Editing a nanobody against a DUF2249 domain protein

The target, a DUF2249 domain-containing protein from Actinomycetota: MSDATPIPLPESRGCGCSTPATGVPELDARLLPRAVRHAAVLGAFDAVPAGGALDLVTPHRPTPLLRQIAAKLDGQVSVVELEHGADEWRGRITREAVAG

The starting nanobody: QVQLQESGGGLVQPGGSLRLSCAASGFTVSRYDMGWFRQAPGKEREFVAASGYIFDTINYADSVKGRFTISTDNAKNTVYLQMNSLNSGDTAVYYCAASNTPRFRPTRESYYQYWGQGTQVTVSS

Modelled complex:
């Protein structure tokens, strides 16, 4: 029996995701099952460093989820709406750097 | 193009009430963080109240909690500050401000890009 060596996962994903020129990752929550959507989105912010951002896509402005993100980030969060149409909401959520 | 115009300031007795208005043009108040700040003579401008649409939150300075209420009238594109139980410490020029970058706690002056010219509130006997 050979040692179980973890296989590195690919660093990029091509399906349903775009890597913007600025490097801000995008998470399309419309593609997530409803039962896990909030947990998956909240967990994604573990990968967002201070000063970093994540673009979130939802059908409508997700105010309850945005409040949960704010609670997770100790209130140090800002959101710029990139799109607010009838069938698509898109926001850039920035984890603010600690103010001195 | 973005403009904020405050009104409703004046002279009021201690314990009295006053409602300030902030009429906005060039943007929709329901799509911005809206805030009120004040500056007393010889002091730095300080935060009073803010209303944020993205997080659906309202914040007040400790010195005004329970006495002041921020609200909006979207049909009039106007933000209000209802001030009750006024005292001499509330004497100041009051400024309306707007931010196009919504925050969970939009309480710092540096967060706001657009400012009105201010309206004077004087509390004296």
């Amino acid at each position: 029996m050979s040692d179980a060596t973890p296989i590195p996962l690919p660093e990029s994903r091509g399906c349903g995701c775009s890597t913007p020129a600025t490097g801000v990752p995008e998470l399309d929550a419309r593609l997530l099952p409803r039962a896990v959507r909030h947990a998956a989105v909240l967990g994604a912010f573990d990968a967002v460093p201070a000063g970093g951002a994540l673009d979130l896509v939802t059908p409508h402005r997700p105010t309850p989820l945005l409040r949960q993100i704010a609670a997770k980030l100790d209130g140090q969060v800002s959101v710029v709406e990139l799109e607010h149409g009838a069938d698509e909401w898109r926001g850039r959520i920035t984890r603010e750097a600690v103010a001195g | 193009q973005v403009q904020l115009q405050e009104s409703g300031g004046g002279l009021v007795q201690p314990g009295g009430s006053l409602r300030l208005s902030c009429a906005a043009s060039g943007f929709t108040v329901s799509r911005y963080d809206m805030g009120w700040f004040r500056q007393a003579p010889g002091k730095e401008r300080e935060f009073v109240a803010a209303s944020g649409y993205i997080f659906d939150t309202i914040n007040y300075a400790d010195s005004v909690k329970g006495r002041f209420t921020i609200s909006t009238d979207n049909a009039k594109n106007t933000v209000y500050l209802q001030m009750n139980s006024l005292n001499s410490g509330d004497t100041a020029v009051y400024y309306c401000a707007a931010s196009n970058t919504p925050r969970f706690r939009p309480t710092r002056e540096s967060y706001y890009q657009y400012w009105g010219q201010g309206t004077q509130v004087t509390v004296s006997s």

The site spans a target helix (Thr63, Leu66, Arg67, Ala70), strands (Val77 to Glu81, His84, Trp89) and loops (Arg61, Asp74, Gly75, Glu96). Initially the binder's CDR1 and CDR2 meet target Glu81, Arg61 and the helix, while CDR3 forms backbone hydrogen bonds with target Val77 and Val79. Numbering is sequential along each chain, not an antibody scheme; residues mentioned between 61 and 96 are the target's, and all others the binder's.

Every structure and binding effect here is predicted by computation, and none is measured. Each mutant is built on and compared with the reference, the best design so far.

1. What does I58T/P102F do to the starting design? Predicted affinity is much higher, and this mutant becomes the reference. In CDR3, Phe102 keeps proline's backbone hydrogen bond to target Val79 and also packs against that valine. CDR2 position 58 makes no lasting contact with either side chain. Nearby, Ile54 shifts from Glu81 toward Arg61 and Trp89, while CDR3 loses hydrogen bonds to Val77 and Asp74. Covering the hydrophobic valine plausibly helps, though neither edit is tested alone.

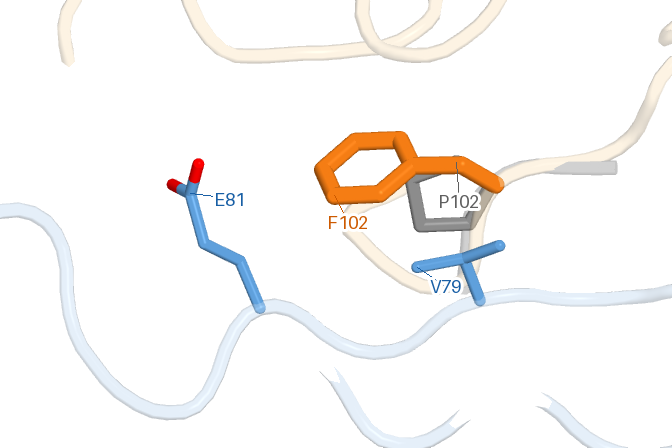
P102F beside target Val79 and Glu81, with the old side chain in gray, the new one in orange and target residues in blue. Dashes in these pictures mark polar contacts in a single prediction; the text follows the consensus of the predictions, so the two can differ.

2. How does F102Y/R103D fare in CDR3? It comes out far behind in the prediction and is dropped. In the reference, Phe102 lies on target Val79 and Arg103 on Ser78, but the mutant cannot be placed reliably, so there are no new contacts to read. Aspartate might be repelled by target Glu96, although the added tyrosine hydroxyl could also matter.

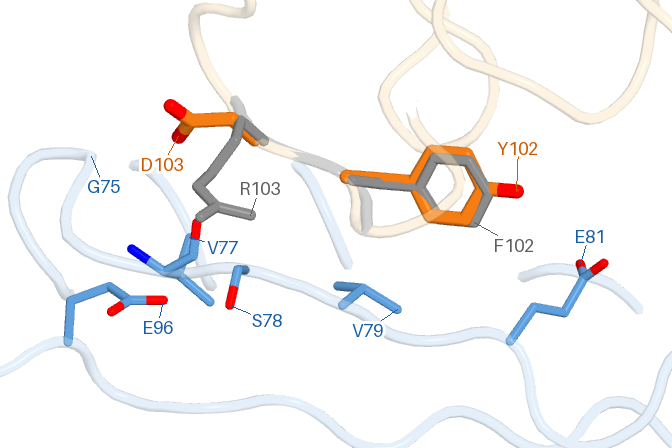
F102Y/R103D with target Val77, Ser78, Val79, Glu81 and Glu96.

3. What happens with F55M/R103T? The modelled interaction gets much weaker. Phe55 in CDR2 fills a hydrophobic patch between helix and strand, formed by target Leu66, Ala70, Val77 and Val79. Met55 rests only on Leu66 and Arg67, and Thr103 gives up Ser78 to graze Val77 and Glu96. Ile54 also leaves Val79 and Trp89. A flexible chain probably covers this patch less well than a broad ring.

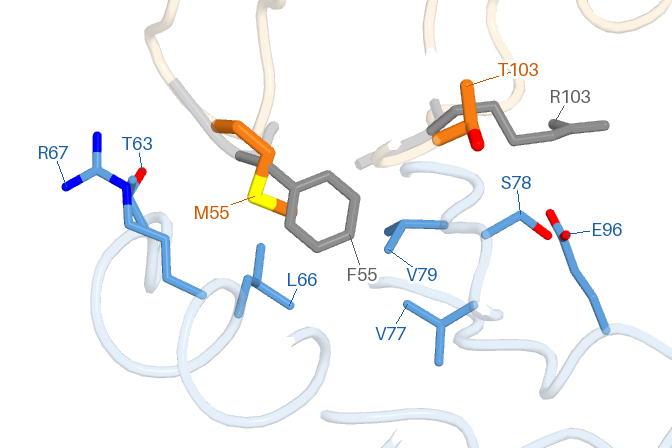
F55M/R103T with target Leu66, Arg67, Val77, Ser78, Val79 and Glu96.

4. Where does I54S/R105H land? This mutant is expected to be a far weaker binder. Ile54 in CDR2 sits against target Arg61, Leu66, Val79 and Trp89, whereas the small, polar serine only skims the surface. The salt bridge from binder Arg31 to Glu81 also disappears. Arg105 in CDR3 only brushes Asp74 and Gly75 and His105 makes no lasting contact, so lost hydrophobic packing at 54 is the likelier cause.

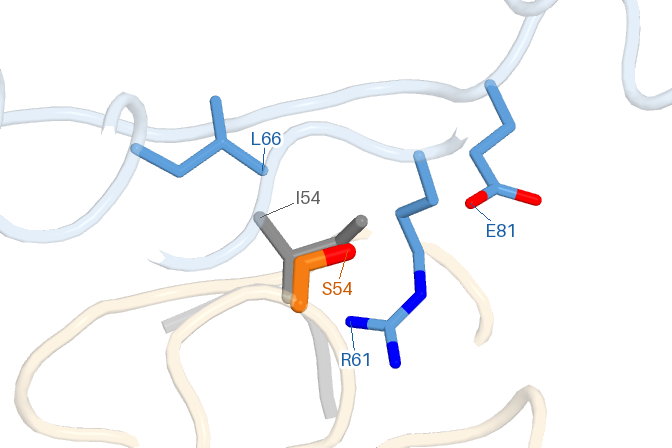
I54S with target Arg61, Leu66 and Glu81, the old binder laid onto the new pose.

5. What is the effect of D56T/F102N? It is computed to be strongly unfavorable. Asp56 in CDR2 forms a salt bridge and a backbone hydrogen bond with target Arg67, and Phe102 covers Val79. The edits remove both the charge and the ring. No trustworthy pose emerges, so the two losses cannot be weighed against each other.

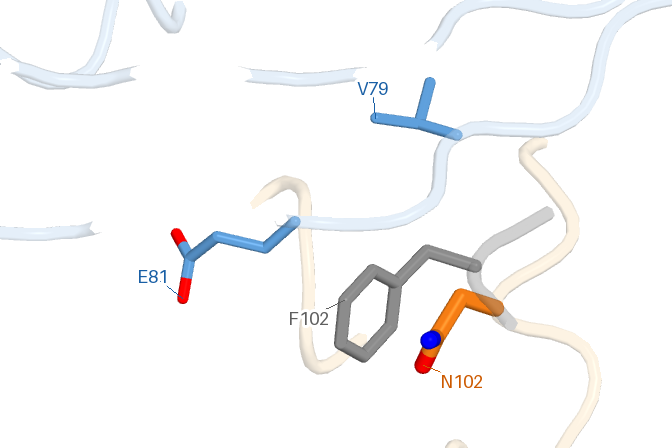
F102N with target Val79 and Glu81.

6. How does R31K/I54F compare? Predicted affinity is about the same, and the reference stays. In CDR1, Lys31 loses arginine's salt bridge to target Glu81 and its packing on His84. Phe54 keeps isoleucine's partners, adds Thr63, and makes backbone hydrogen bonds with Arg61 and Thr63. Gains in CDR2 may offset the loss in CDR1.

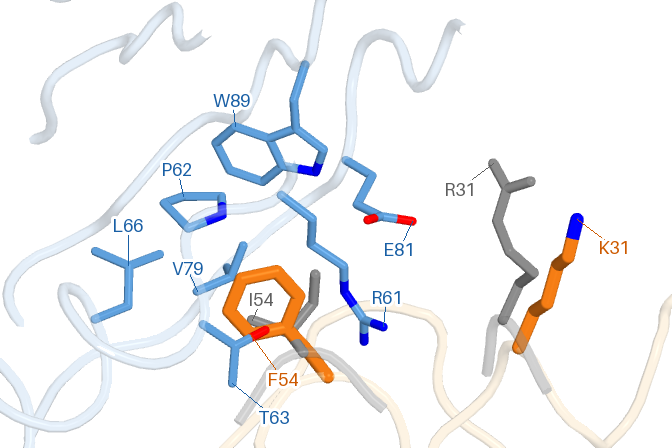
R31K/I54F with target Arg61, Thr63, Leu66, Val79, Glu81 and Trp89.

7. What comes of N100Q/F102W in CDR3? The modelled interaction is essentially unchanged, so neither edit is kept. Gln100, like asparagine, only grazes the target strand. Trp102 preserves the backbone bond and packing at Val79 and extends to Glu81, but binder Tyr53 loses its hydrogen bonds to Arg61 and Glu81. There seems to be room for a larger ring, perhaps at a cost to its neighbors.

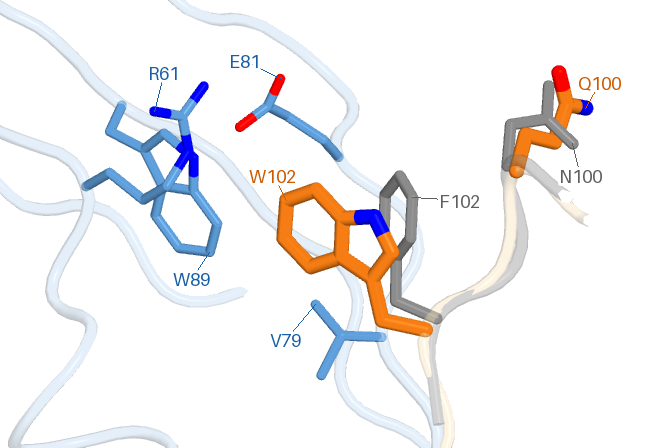
N100Q/F102W with target Arg61, Val79, Glu81 and Trp89.

8. How does the prediction treat T101S/F104V? This mutant comes out behind. Both CDR3 side chains shrink: Thr101 packs on target Val80 and Phe104 on Ala70 and Gly75, while Ser101 merely brushes the strand and Val104 hardly reaches Ala70. Losing nonpolar surface at both places probably outweighs a new salt bridge from binder Arg103 to Glu96.

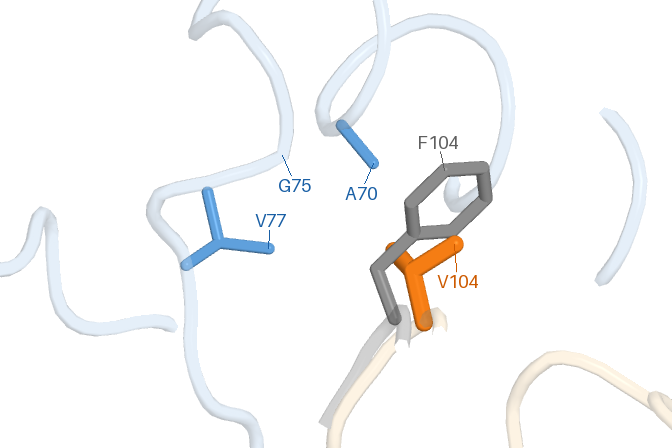
F104V with target Ala70, Gly75 and Val77.

9. What does T101V/F102H bring? It is computed to be favorable, and this mutant becomes the reference. Val101 packs on target Val80 as threonine does, and His102 retains phenylalanine's backbone bond and packing at Val79. Ile54 moves back to Glu81, leaving Arg61 and Trp89. The contacts do not explain the gain. A methyl in place of a hydroxyl may suit Val80, or a more polar ring may suit nearby Glu81.

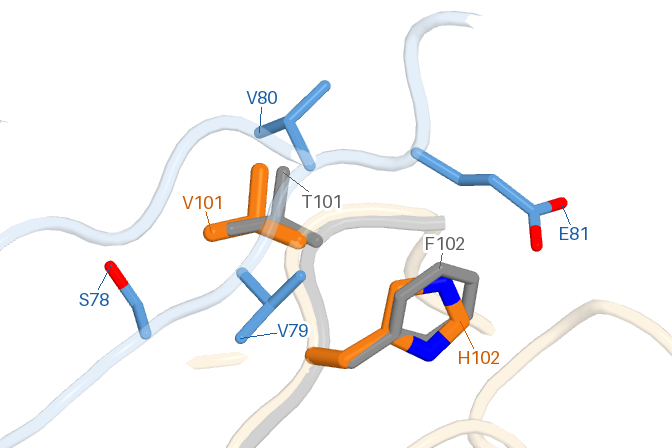
T101V/F102H with target Ser78, Val79, Val80 and Glu81.

10. What follows from R103E/R105Y? Predicted affinity is lower. Arg103 lies on target Ser78, whereas Glu103 loses that contact and brings a negative charge close to Glu96. Tyr105 settles on Gly75, which arginine only brushes. Repulsion probably outweighs the added packing, which would also fit the result with Asp103.

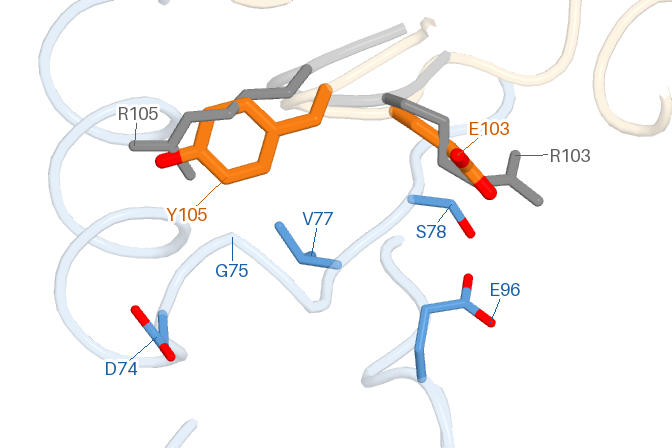
R103E/R105Y with target Asp74, Gly75, Ser78 and Glu96.

11. How does Y53F/I54Y turn out in CDR2? It falls far behind in the prediction. Tyr53 packs on target Arg61 and Glu81, hydrogen-bonding to the first through backbone and also to the second. Phe53, lacking the hydroxyl, holds no lasting contact. Tyr54 extends isoleucine's packing to Arg61, Leu66 and Trp89 and hydrogen-bonds to Glu81 and Trp89. Its extra contacts do not rescue the mutant, perhaps because it displaces residue 53.

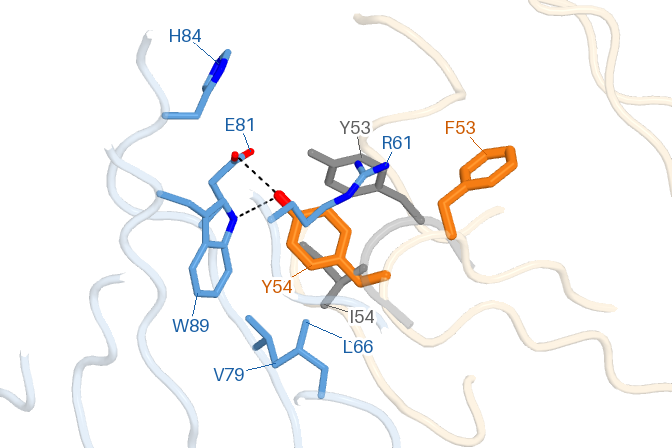
Y53F/I54Y with target Arg61, Leu66, Val79, Glu81 and Trp89.

12. What about F55Y/V101I? Predicted affinity holds roughly level, and the reference stands. Tyr55 still covers target Leu66, Ala70 and Val79, exchanging Val77 for packing on Arg67. Ile101 lies on Val80 just as valine does. Both edits preserve the character of the side chain, which probably explains why they are tolerated.

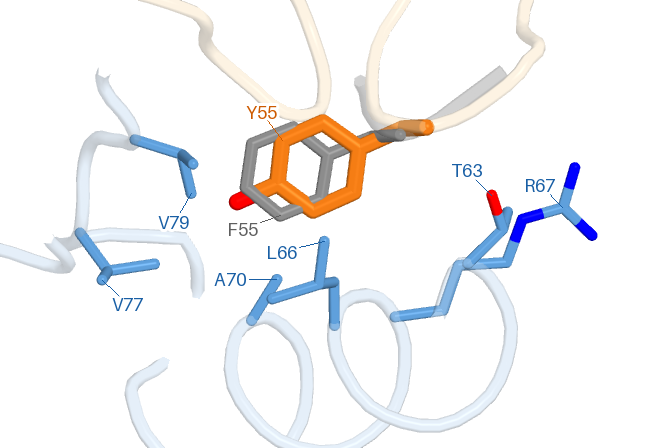
F55Y with target Leu66, Arg67, Ala70, Val77 and Val79.

13. What results from Y53W/H102K? The modelled interaction gets far weaker. Trp53 still leans on target Arg61 but loses tyrosine's hydrogen bonds and its contact with Glu81. Lys102 keeps the backbone bond to Val79 without histidine's packing. Either loss could be responsible, and keeping that backbone bond is apparently not enough.

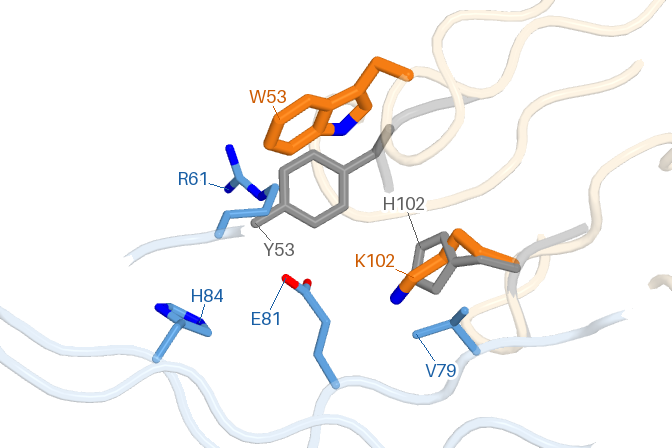
Y53W/H102K with target Arg61, Val79, Glu81 and His84.

14. Where does F55L/N100Y stand? This mutant is expected to be a weaker binder. Leu55 keeps target Leu66 and the backbone bond to Arg67, but no longer reaches Ala70, Val77 or Val79. Tyr100 only skims Val79 and Val80, as asparagine does. The contacts point to position 55, where being hydrophobic seems insufficient without a ring's reach.

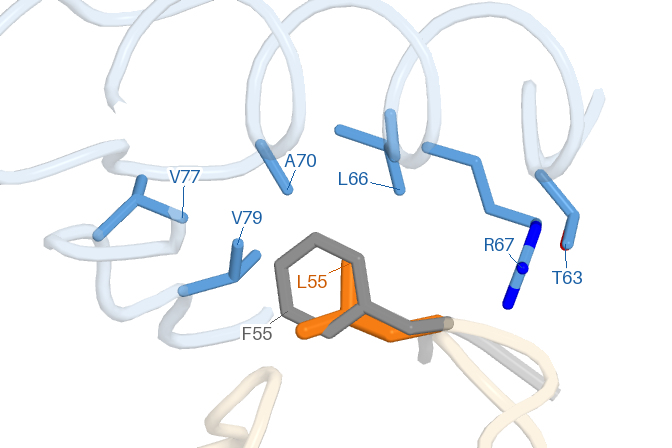
F55L with target Leu66, Arg67, Ala70, Val77 and Val79.

15. How does R103L/R105K affect the complex? It is computed to be unfavorable. Leu103 packs on target Ser78 as arginine does, and Lys105 loses only a faint touch on Asp74 and Gly75. Such small contact changes leave the result unexplained. Removing a positive charge near Glu96 is one possible cost.

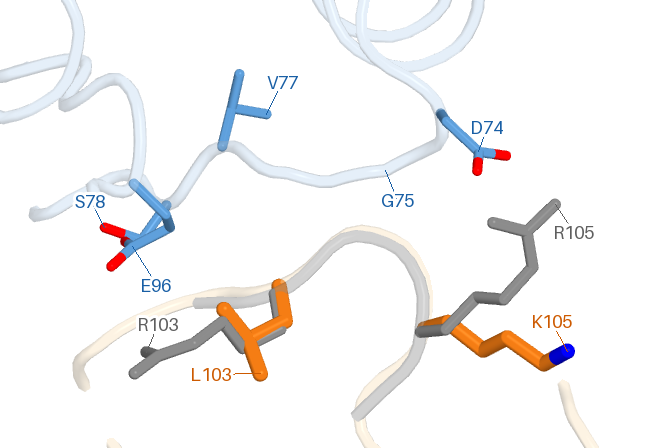
R103L/R105K with target Asp74, Gly75, Ser78 and Glu96.

16. What does D56E/R105L change? The mutant comes out about even in the prediction and is not carried forward. The longer Glu56 retains aspartate's backbone bond to target Arg67, forms a salt bridge with Arg61, and both packs on and hydrogen-bonds to Thr63. Leu105 stays clear of the target, and Phe104 slips off Gly75. An acid seems at home between these target arginines, though its new contacts bring no net gain here.

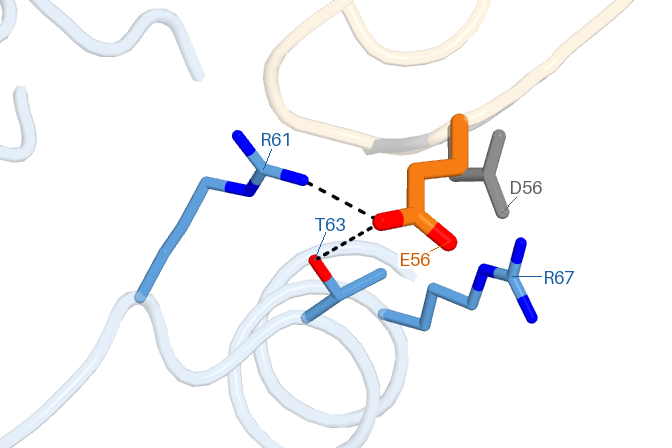
D56E with target Arg61, Thr63 and Arg67.

17. What is the outcome of F55I/D56S? Predicted affinity is lower. Ile55 lies along the target helix at Thr63, Leu66 and Arg67, leaving Ala70, Val77 and Val79, and Ser56 loses aspartate's backbone bond to Arg67. Binder Phe104 moves onto Leu66 and Val77, apparently without making up for the missing ring and acid.

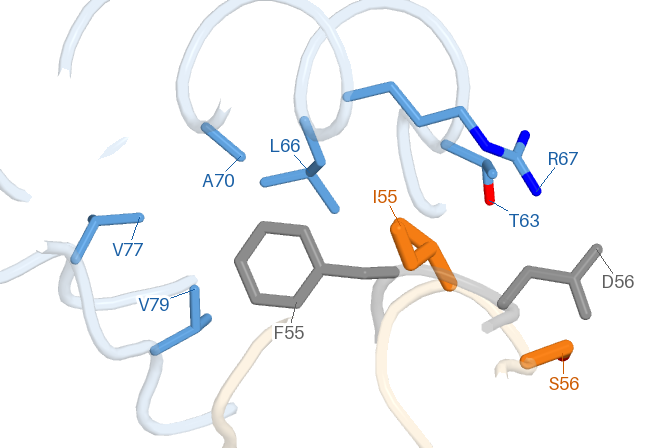
F55I/D56S with target Thr63, Leu66, Arg67, Ala70, Val77 and Val79.

18. How does I54V/D56P perform? The modelled interaction gets weaker. The shorter Val54 keeps target Val79 but loses Glu81. Pro56 packs on Thr63 and Arg67, yet the backbone bonds from both 55 and 56 to Arg67 vanish. Proline has no amide hydrogen and restricts the backbone, so it may distort this part of CDR2.

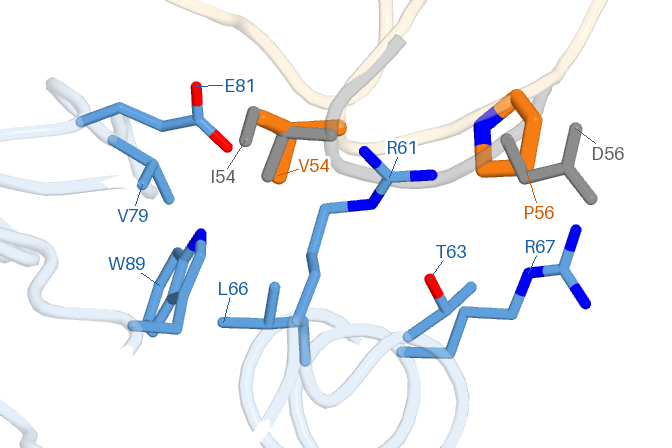
I54V/D56P with target Thr63, Arg67, Val79 and Glu81.

19. What does the prediction make of Y53E/R103Y? Predicted affinity hardly moves, and the reference is retained. Glu53 gives up tyrosine's contacts with target Glu81 for a salt bridge to Arg61 and a backbone bond to Thr63. Tyr103 packs on Ser78 as arginine does. One polar anchor may be replacing another at 53, and a positive charge at 103 does not appear indispensable.

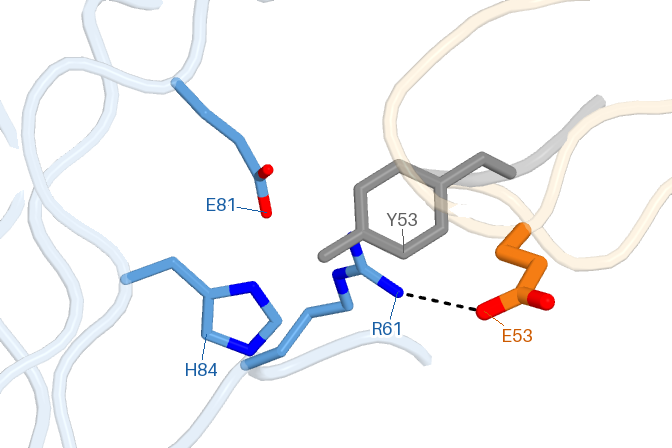
Y53E with target Arg61, Glu81 and His84.

The best design overall is mutant 9, which carries I58T/T101V/P102H relative to the start and is expected to be a much stronger binder, with a confidently modelled interface.

Its sequence: QVQLQESGGGLVQPGGSLRLSCAASGFTVSRYDMGWFRQAPGKEREFVAASGYIFDTTNYADSVKGRFTISTDNAKNTVYLQMNSLNSGDTAVYYCAASNVHRFRPTRESYYQYWGQGTQVTVSS

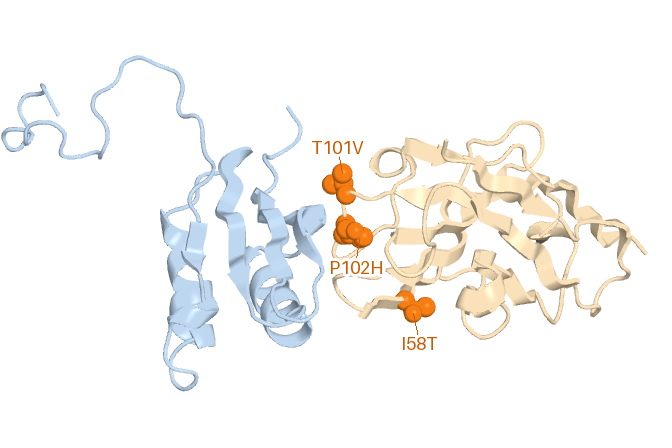
The whole final complex, with the target in pale blue, the binder in pale orange and side chains that differ from the start as orange spheres.

What does this target want from a binder? Since edits come in pairs, preferences at single positions are inferences. Above all, the predictions favor covering the hydrophobic surface between the target's helix and strand. That takes phenylalanine or tyrosine at binder position 55, a sizeable hydrophobe such as isoleucine or phenylalanine at 54, and probably Phe104 over Ala70 and Gly75. Along the strand, they favor valine or isoleucine at 101 against Val80, and a ring at 102 that packs on Val79 while keeping the backbone hydrogen bond. Histidine, phenylalanine and tryptophan all do this, although the mutant pairing Tyr102 with Asp103 fares badly.

Around that core, the predictions favor polar partners: Arg31 for target Glu81, Tyr53 for Glu81 and Arg61 (or Glu53 for Arg61), an acid at 56 near Arg67, and arginine or perhaps tyrosine at 103 on Ser78. Positions 58, 100 and 105 make little contact. The predictions disfavor non-aromatic residues at 55, smaller ones at 54, loss of the acid at 56, and a negative charge at 103 near Glu96. Additional contacts alone are no guarantee of higher predicted affinity.